Side-chain requirements for a minibinder against an actinomycete ester cyclase

The site on this ester cyclase from Actinomycetota poses a problem of mixed chemistry. One helical stretch presents a carboxylate, threonine hydroxyls and a histidine ring, while the surrounding loops offer backbone groups and a few nonpolar side chains. A binder has to cover this surface without stranding polar groups that would otherwise be satisfied by water.

Target sequence: MPTNAEIITRFEHAFRAGDATVIDELCDPGLVDHTAPPGSPSTLAGFKDKATTFAHAFPDLVEDLQDIVADGDMVTTRWLITGTLRHTLMGIRAAGQTIRVDGMNFYRLRDGRITDTWTQFDAPALTSQLTIPQQPE

Starting binder sequence: SELIKKFKKAMRLVAEEYPEEAEKLRDIVEKIIRLFEEKKPGGEALEIEYLAEVGAVVLLLAKKSENEELKEAFDEFYDAFDDYKAEYYARQ

Computed backbone of the complex, before any changes:
């Protein structure tokens, strides 16, 4: 039986790749995304769409999982993502911008499936990196 | 609309390269097309839900495909879809 930490490690890899099949396998159908952006659904469907959106925008997205702590039903991760914007994201046109963004996730699991997620990340850094050219002319 | 045209083009190319996967998506694709034709008030949320479901599957197919035309059609569809979602959520 995989540990909760092993489940989350596999889940975060799938999320960054936009692998909705693995997300469906590892998540409870009633999953709640407690930090869904305003106007976006807090459901599993909305959570999967977030994964697809980012994986499309950053085809080379890589996560460096820096820390993972599991206790009982809860798992927390500290991560760093890197990638190159190749397609429009939130109205920002792709011009080869690279990102390097830190973040942390908090999860609750039940019976080996993810039931709740919270995400906090450095949104100002992300926005700044997307709007600033990486190579000056 | 430009979104539904780009969606239809992408799905035609999916059906050519991945006919079994396209068959599994047939019912939801028909629902999407019908929603866009009917243009009922409040239908946008359901359009987005179904398009997101299909988009997640097609992303995986496009990533493994060597067919550049399919990859480009998916990119054009998904860019239009991202704009459509952004406009809808801004009004909420």
């Amino acid at each position: 039986m995989p540990t909760n930490a092993e489940i989350i490690t596999r889940f975060e890899h799938a999320f960054r790749a936009g692998d909705a099949t693995v997300i469906d396998e590892l998540c409870d159908p009633g999953l709640v995304d407690h930090t869904a952006p305003p106007g976006s659904p807090s459901t599993l469907a909305g959570f999967k769409d977030k994964a697809t959106t980012f994986a499309h925008a950053f085809p080379d997205l890589v996560e460096d999982l820096q820390d993972i702590v599991a206790d009982g039903d809860m798992v927390t991760t500290r991560w760093l993502i890197t990638g190159t914007l190749r397609h429009t994201l939130m109205g920002i046109r792709a011009a080869g911008q690279t990102i390097r963004v830190d973040g942390m996730n908090f999860y609750r699991l039940r019976d080996g499936r993810i039931t709740d997620t919270w995400t906090q990340f450095d949104a100002p850094a992300l926005t700044s990196q997307l709007t600033i050219p990486q190579q000056p002319e | 609309s430009e979104l539904i045209k780009k969606f239809k083009k992408a799905m035609r190319l999916v059906a050519e390269e991945y006919p079994e996967e396209a068959e599994k998506l047939r019912d939801i694709v028909e629902k999407i097309i019908r929603l866009f034709e009917e243009k009922k008030p409040g239908g946008e949320a359901l359009e987005i839900e179904y398009l997101a479901e299909v988009g997640a599957v097609v992303l995986l197919l496009a990533k493994k495909s060597e067919n550049e035309e399919l990859k480009e059609a998916f990119d054009e569809f998904y860019d239009a879809f991202d704009d459509y979602k952004a406009e809808y959520y801004a009004r909420q």

The binder has 92 residues and meets the target through its third and fourth helices. All structures and binding outcomes described here come from computation, and none from measurement. Each design is made from, and compared with, the best one so far, called the incumbent. Mutations always refer to the binder.

The first design carries A52G/D82E. Binder A52, in helix 3, rests against target D49, and binder D82, in helix 4, hydrogen-bonds to the backbone of target M90. Predicted affinity rises, and this design becomes the incumbent. The glycine only grazes D49, while the glutamate contacts and hydrogen-bonds to target T53. The longer acid may reach a better partner, or the missing methyl group may ease the approach to D49; the paired mutations cannot be credited separately.

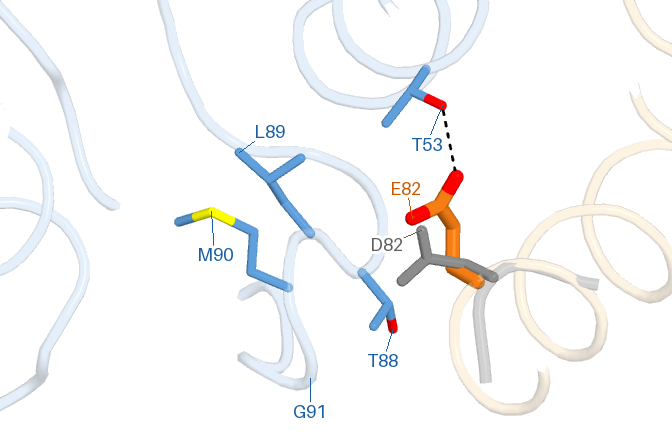
D82E near target T53 and the loop from T88 to G91, with the old side chain in gray, the new one in orange and target residues in blue. Only one of the repeated predictions is pictured each time, with dashes for its possible hydrogen bonds; only those that persist from model to model count as bonds in the text.

A56D replaces a helix 3 alanine that lies against target T52. Predicted affinity falls sharply. The model finds no reliable arrangement of the complex, so no new contacts can be assigned. A plausible reason is that a carboxylate is costly to strip of water at a spot where a methyl group fits comfortably.

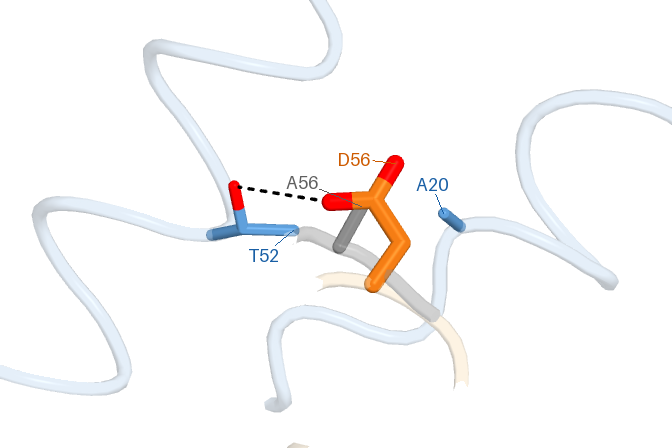
A56D with target A20 and T52.

Y78W alters a helix 4 tyrosine that hydrogen-bonds to target D49 and T53 and lies against T52, T53 and H56. The design is less likely to bind, by the model. Tryptophan keeps the packing but makes neither hydrogen bond, and binder D79 loses the bond it makes in the incumbent to the backbone of target T88. An aromatic surface alone therefore seems insufficient without the well-placed hydroxyl of tyrosine.

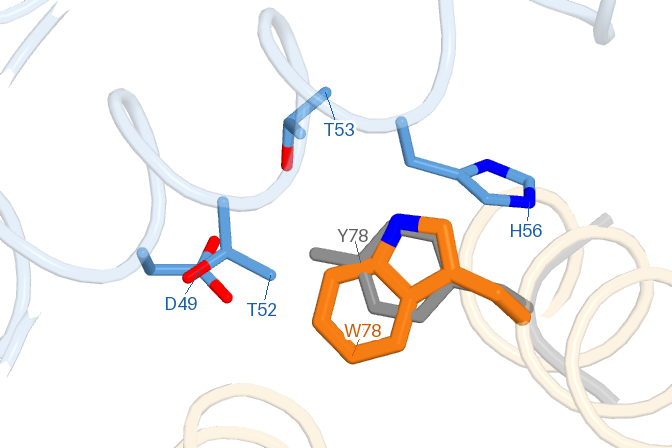
Y78W with target D49, T52, T53 and H56.

G52N/D79S changes both the glycine that skims target D49 and the aspartate bonded to the backbone of target T88. The result is a large fall in predicted affinity, with no dependable pose to inspect. Asparagine could crowd D49, and serine could be too short to reach the loop, but this pair does not distinguish the possibilities.

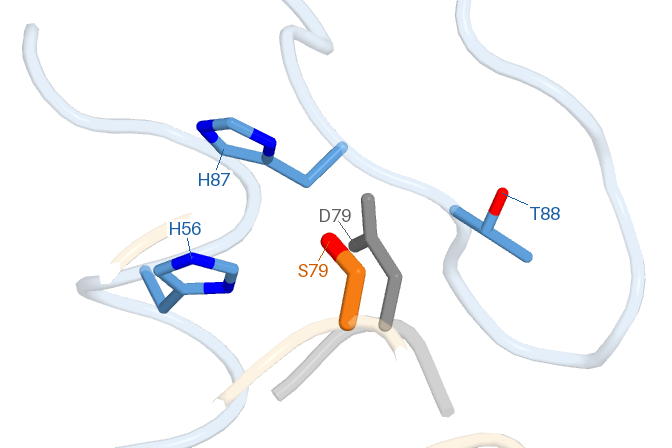
D79S with target H56, H87 and T88.

E53L/L60V involves neighboring turns of helix 3, where binder E53 has no persistent target contact and L60 leans on target D19. By the model, binding becomes much less likely. The complex is too uncertain for its contacts to be read. Valine is shorter than leucine and less favorable in a helix, which may matter, although the exchange of a charge for a hydrophobic group at position 53 could also be responsible.

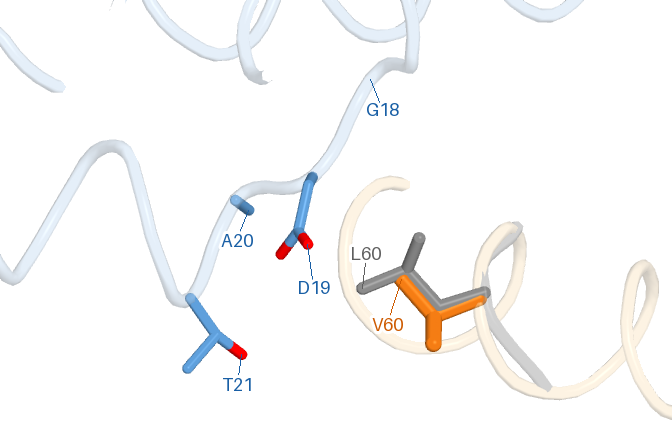
L60V beside target G18, D19, A20 and T21.

In G52N/D83E, the glycine near target D49 is changed together with a helix 4 aspartate that forms a salt bridge with target R93. Predicted affinity drops steeply. The asparagine presses against D49, and the glutamate keeps no stable target contact. Elsewhere, binder Y78 loses its packing on target T53, D79 its bond to T88, and Y89 its contact with G39. Such scattered losses suggest that the binder shifts, whether from added bulk at position 52, the broken salt bridge, or both.

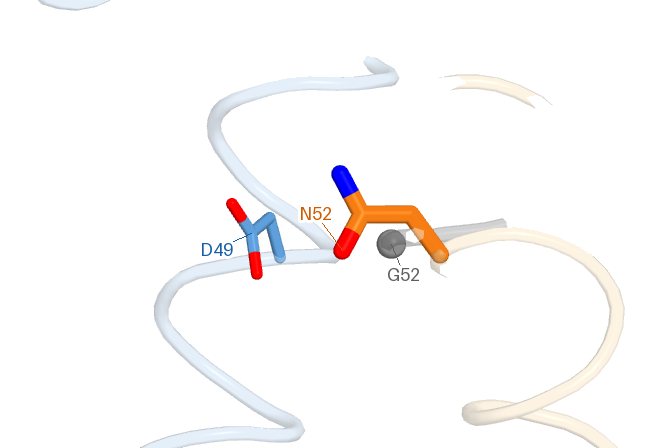
G52N with target D49.

A56E/D75S replaces the alanine against target T52 and a helix 4 aspartate that hydrogen-bonds to target H56 and touches H87. Here predicted affinity falls. The glutamate reaches target A20 and K48, forming a salt bridge with the lysine, while the serine has only marginal contact with the histidines. Binder D79 picks up a hydrogen bond to H56. The new polar contacts apparently do not repay the loss of D75, the cost of placing an acid at position 56, or the two together.

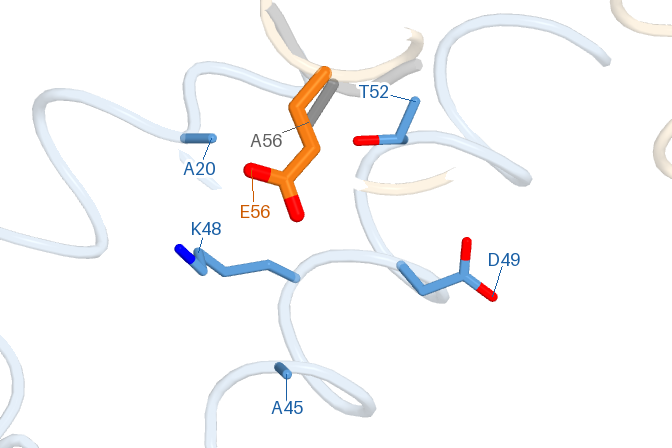
A56E with target A20, A45, K48, D49 and T52.

L59S acts on a helix 3 leucine that sits against target T52 and H56. The model rates this design less likely to bind. Serine just brushes T52 and no longer reaches H56, and the bond from binder D79 to target T88 disappears. The small polar side chain probably leaves uncovered a patch that leucine shields from water.

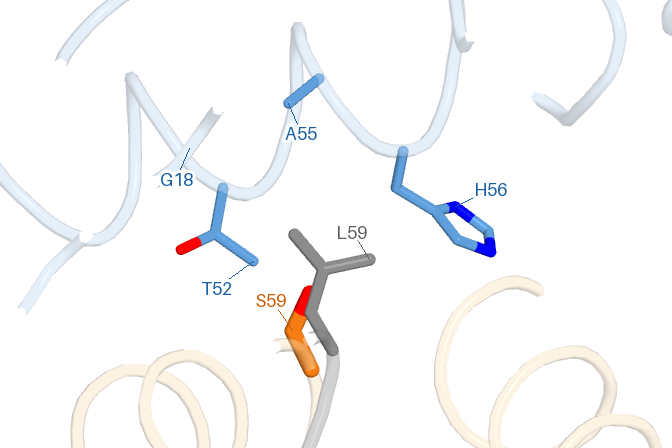
L59S with target G18, T52, A55 and H56.

D79F/K85N changes two charged residues of helix 4. Binder D79 bonds to the backbone of target T88, and K85 forms a salt bridge with target D49 and a hydrogen bond with T53. Predicted affinity falls a long way, and the model cannot place the binder with confidence. Phenylalanine cannot replace the aspartate's hydrogen bond, and asparagine lacks both the charge and the reach of lysine, so either mutation could contribute.

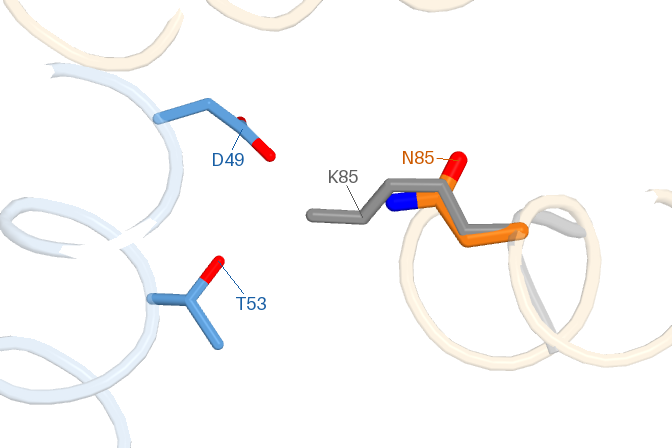
K85N, overlaid on the pose of the earlier design, with target D49 and T53.

K31E reverses the charge of a helix 2 residue that makes no lasting contact with the target. Predicted affinity is essentially unchanged, and the incumbent stays. The glutamate is likewise out of contact, consistent with a position away from the interface. A salt bridge appears between binder E53 and target K48, but brings no evident benefit.

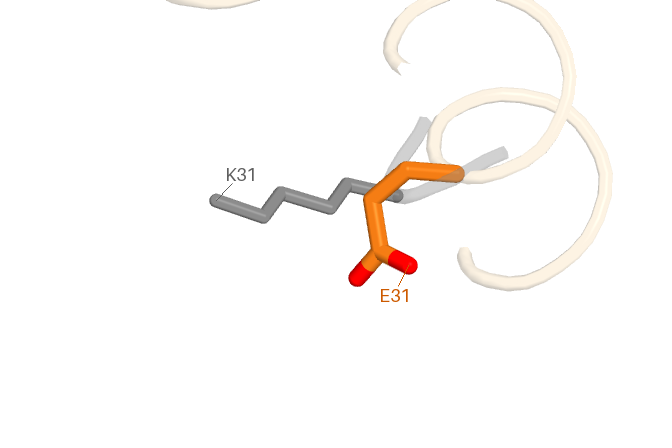
K31E, with no target residue close enough to be drawn.

Y78I/Y89F replaces two tyrosines of helix 4. Binder Y78 bonds to target D49 and T53 while covering T52, T53 and H56, and Y89 lies along target G39 and S40. This design is far less likely to bind, by the model, and yields no trustworthy pose. Isoleucine offers neither the ring nor the hydroxyl of Y78, which is a likely cost, though the share due to Y89F is unknown.

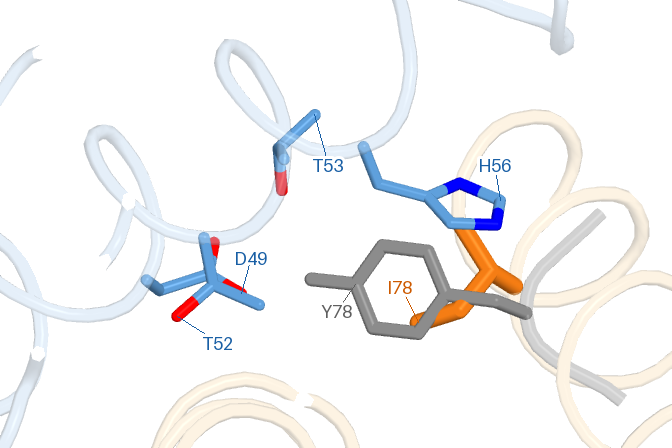
Y78I with target D49, T52, T53 and H56.

L59F returns to the leucine against target T52 and H56. Predicted affinity rises sharply, and the design becomes the incumbent, now carrying A52G/L59F/D82E. Phenylalanine keeps the leucine's contacts and extends to target G18 and A55. Those small residues probably leave room for a broad, flat ring to bridge the loop and the helix. The order of serine, leucine and phenylalanine fits a preference for greater nonpolar coverage here.

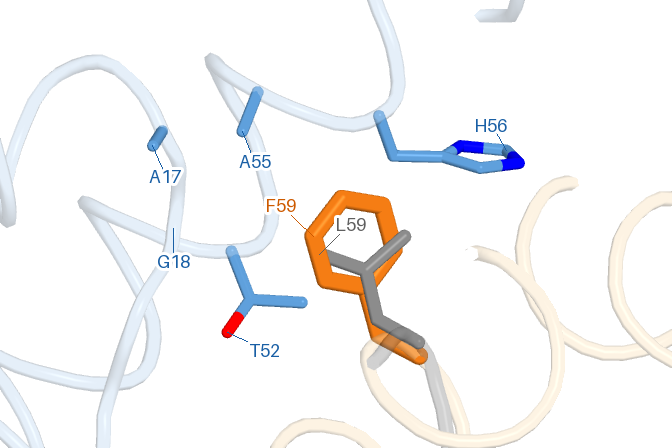
L59F with target A17, G18, T52, A55 and H56.

G52K puts a positive charge in place of the glycine that scarcely meets target D49. A large fall in predicted affinity follows. The lysine lies against D49 without forming a salt bridge, and binder L60 gains a contact with target A20. Because this mutation stands alone, it is the clearest sign that position 52 has little room, a reading that also fits both designs containing G52N. Opposite charges nearby do not guarantee a geometry in which they can pair.

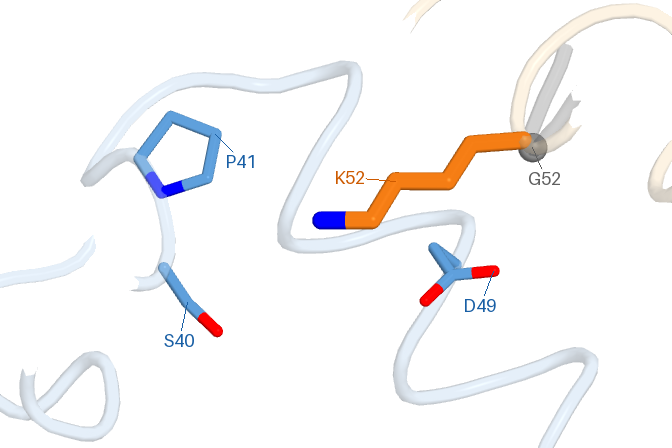
G52K with target S40, P41 and D49.

F59M/Y78S exchanges the phenylalanine covering target G18, T52, A55 and H56, along with the tyrosine bonded to target D49 and T53. The model makes binding much less likely. Methionine retains G18, T52 and H56 but loses A55, while serine keeps only a faint contact with H56. New hydrogen bonds from binder D79 to target T88 and from E82 to the backbone of M90 do not compensate. The loss of both rings probably leaves the target helix poorly covered, and the serine hydroxyl appears too close to the backbone to substitute for that of tyrosine.

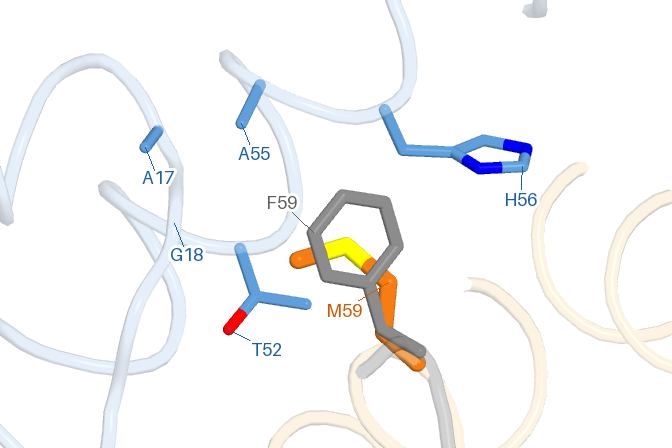
F59M with target A17, G18, T52, A55 and H56.

A86E lengthens a helix 4 residue with no regular target contact. Predicted affinity stays about level, so the mutation is not carried forward. The glutamate now touches target M90 but makes no hydrogen bond or salt bridge. A peripheral contact of this kind seems to add little.

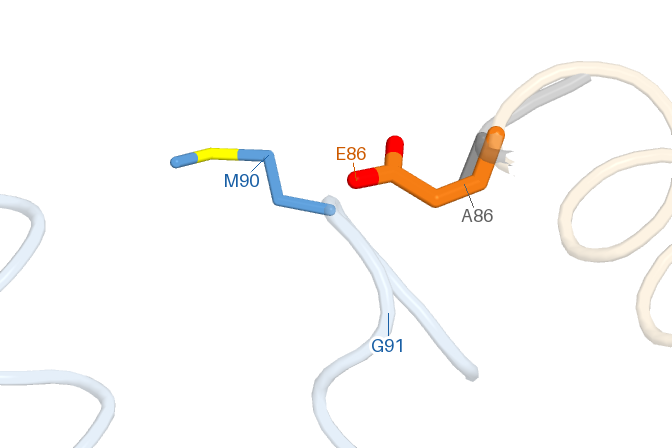
A86E with target M90 and G91.

Y78I, on its own, replaces the tyrosine that bonds to target D49 and T53 and packs against T52, T53 and H56. Predicted affinity falls. Isoleucine retains only the contact with H56, supporting the inference that this position needs both reach and a terminal hydroxyl. The fall is milder than for Y78I/Y89F, but the incumbent now contains F59, so the difference cannot be assigned to Y89F.

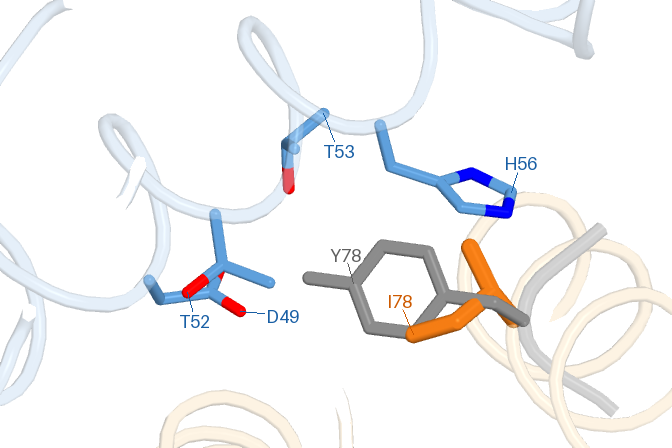
Y78I with target D49, T52, T53 and H56.

The best design overall is A52G/L59F/D82E. It has a confidently modelled interface and is predicted to bind far better than the starting binder.

Final binder sequence: SELIKKFKKAMRLVAEEYPEEAEKLRDIVEKIIRLFEEKKPGGEALEIEYLGEVGAVVFLLAKKSENEELKEAFDEFYDAFEDYKAEYYARQ

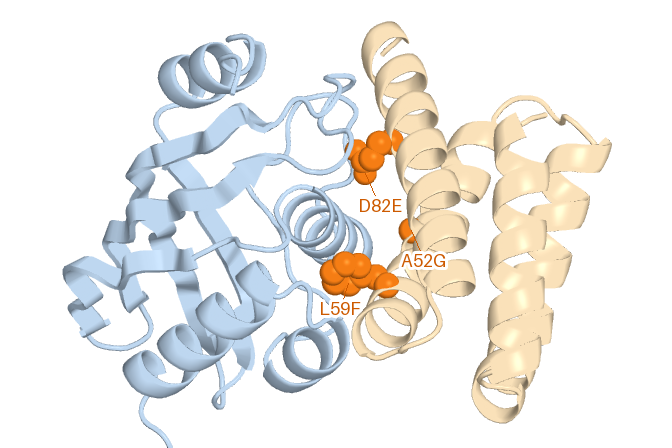
The whole final complex, with the target in pale blue, the binder in pale orange and the side chains that differ from the start as orange spheres.

For this target, the predictions favor two aromatic side chains over the helix bearing T52 and H56. Binder position 59 does best with phenylalanine, which also reaches target G18 and A55, and position 78 with tyrosine, which combines packing with hydrogen bonds to target D49 and T53. Around them, the favored design has lysine at 85 to pair with target D49, glutamate at 82 for T53, and aspartates at 75 and 79 for H56 and the T88 backbone, although these were changed only in pairs with other mutations. Binder L60, K63, F74 and Y89 complete the interface at target D19, A17, H56 and the G39–P41 loop, respectively, with their individual contributions untested.

The predictions also favor small residues where helix 3 approaches the target, namely glycine at 52 and alanine at 56. They argue against larger side chains at 52, aspartate at 56, a small polar residue at 59, and any of the tested replacements for Y78. Extra salt bridges or contacts at the rim bring no predicted gain in these designs and are not worth trading for the central contacts.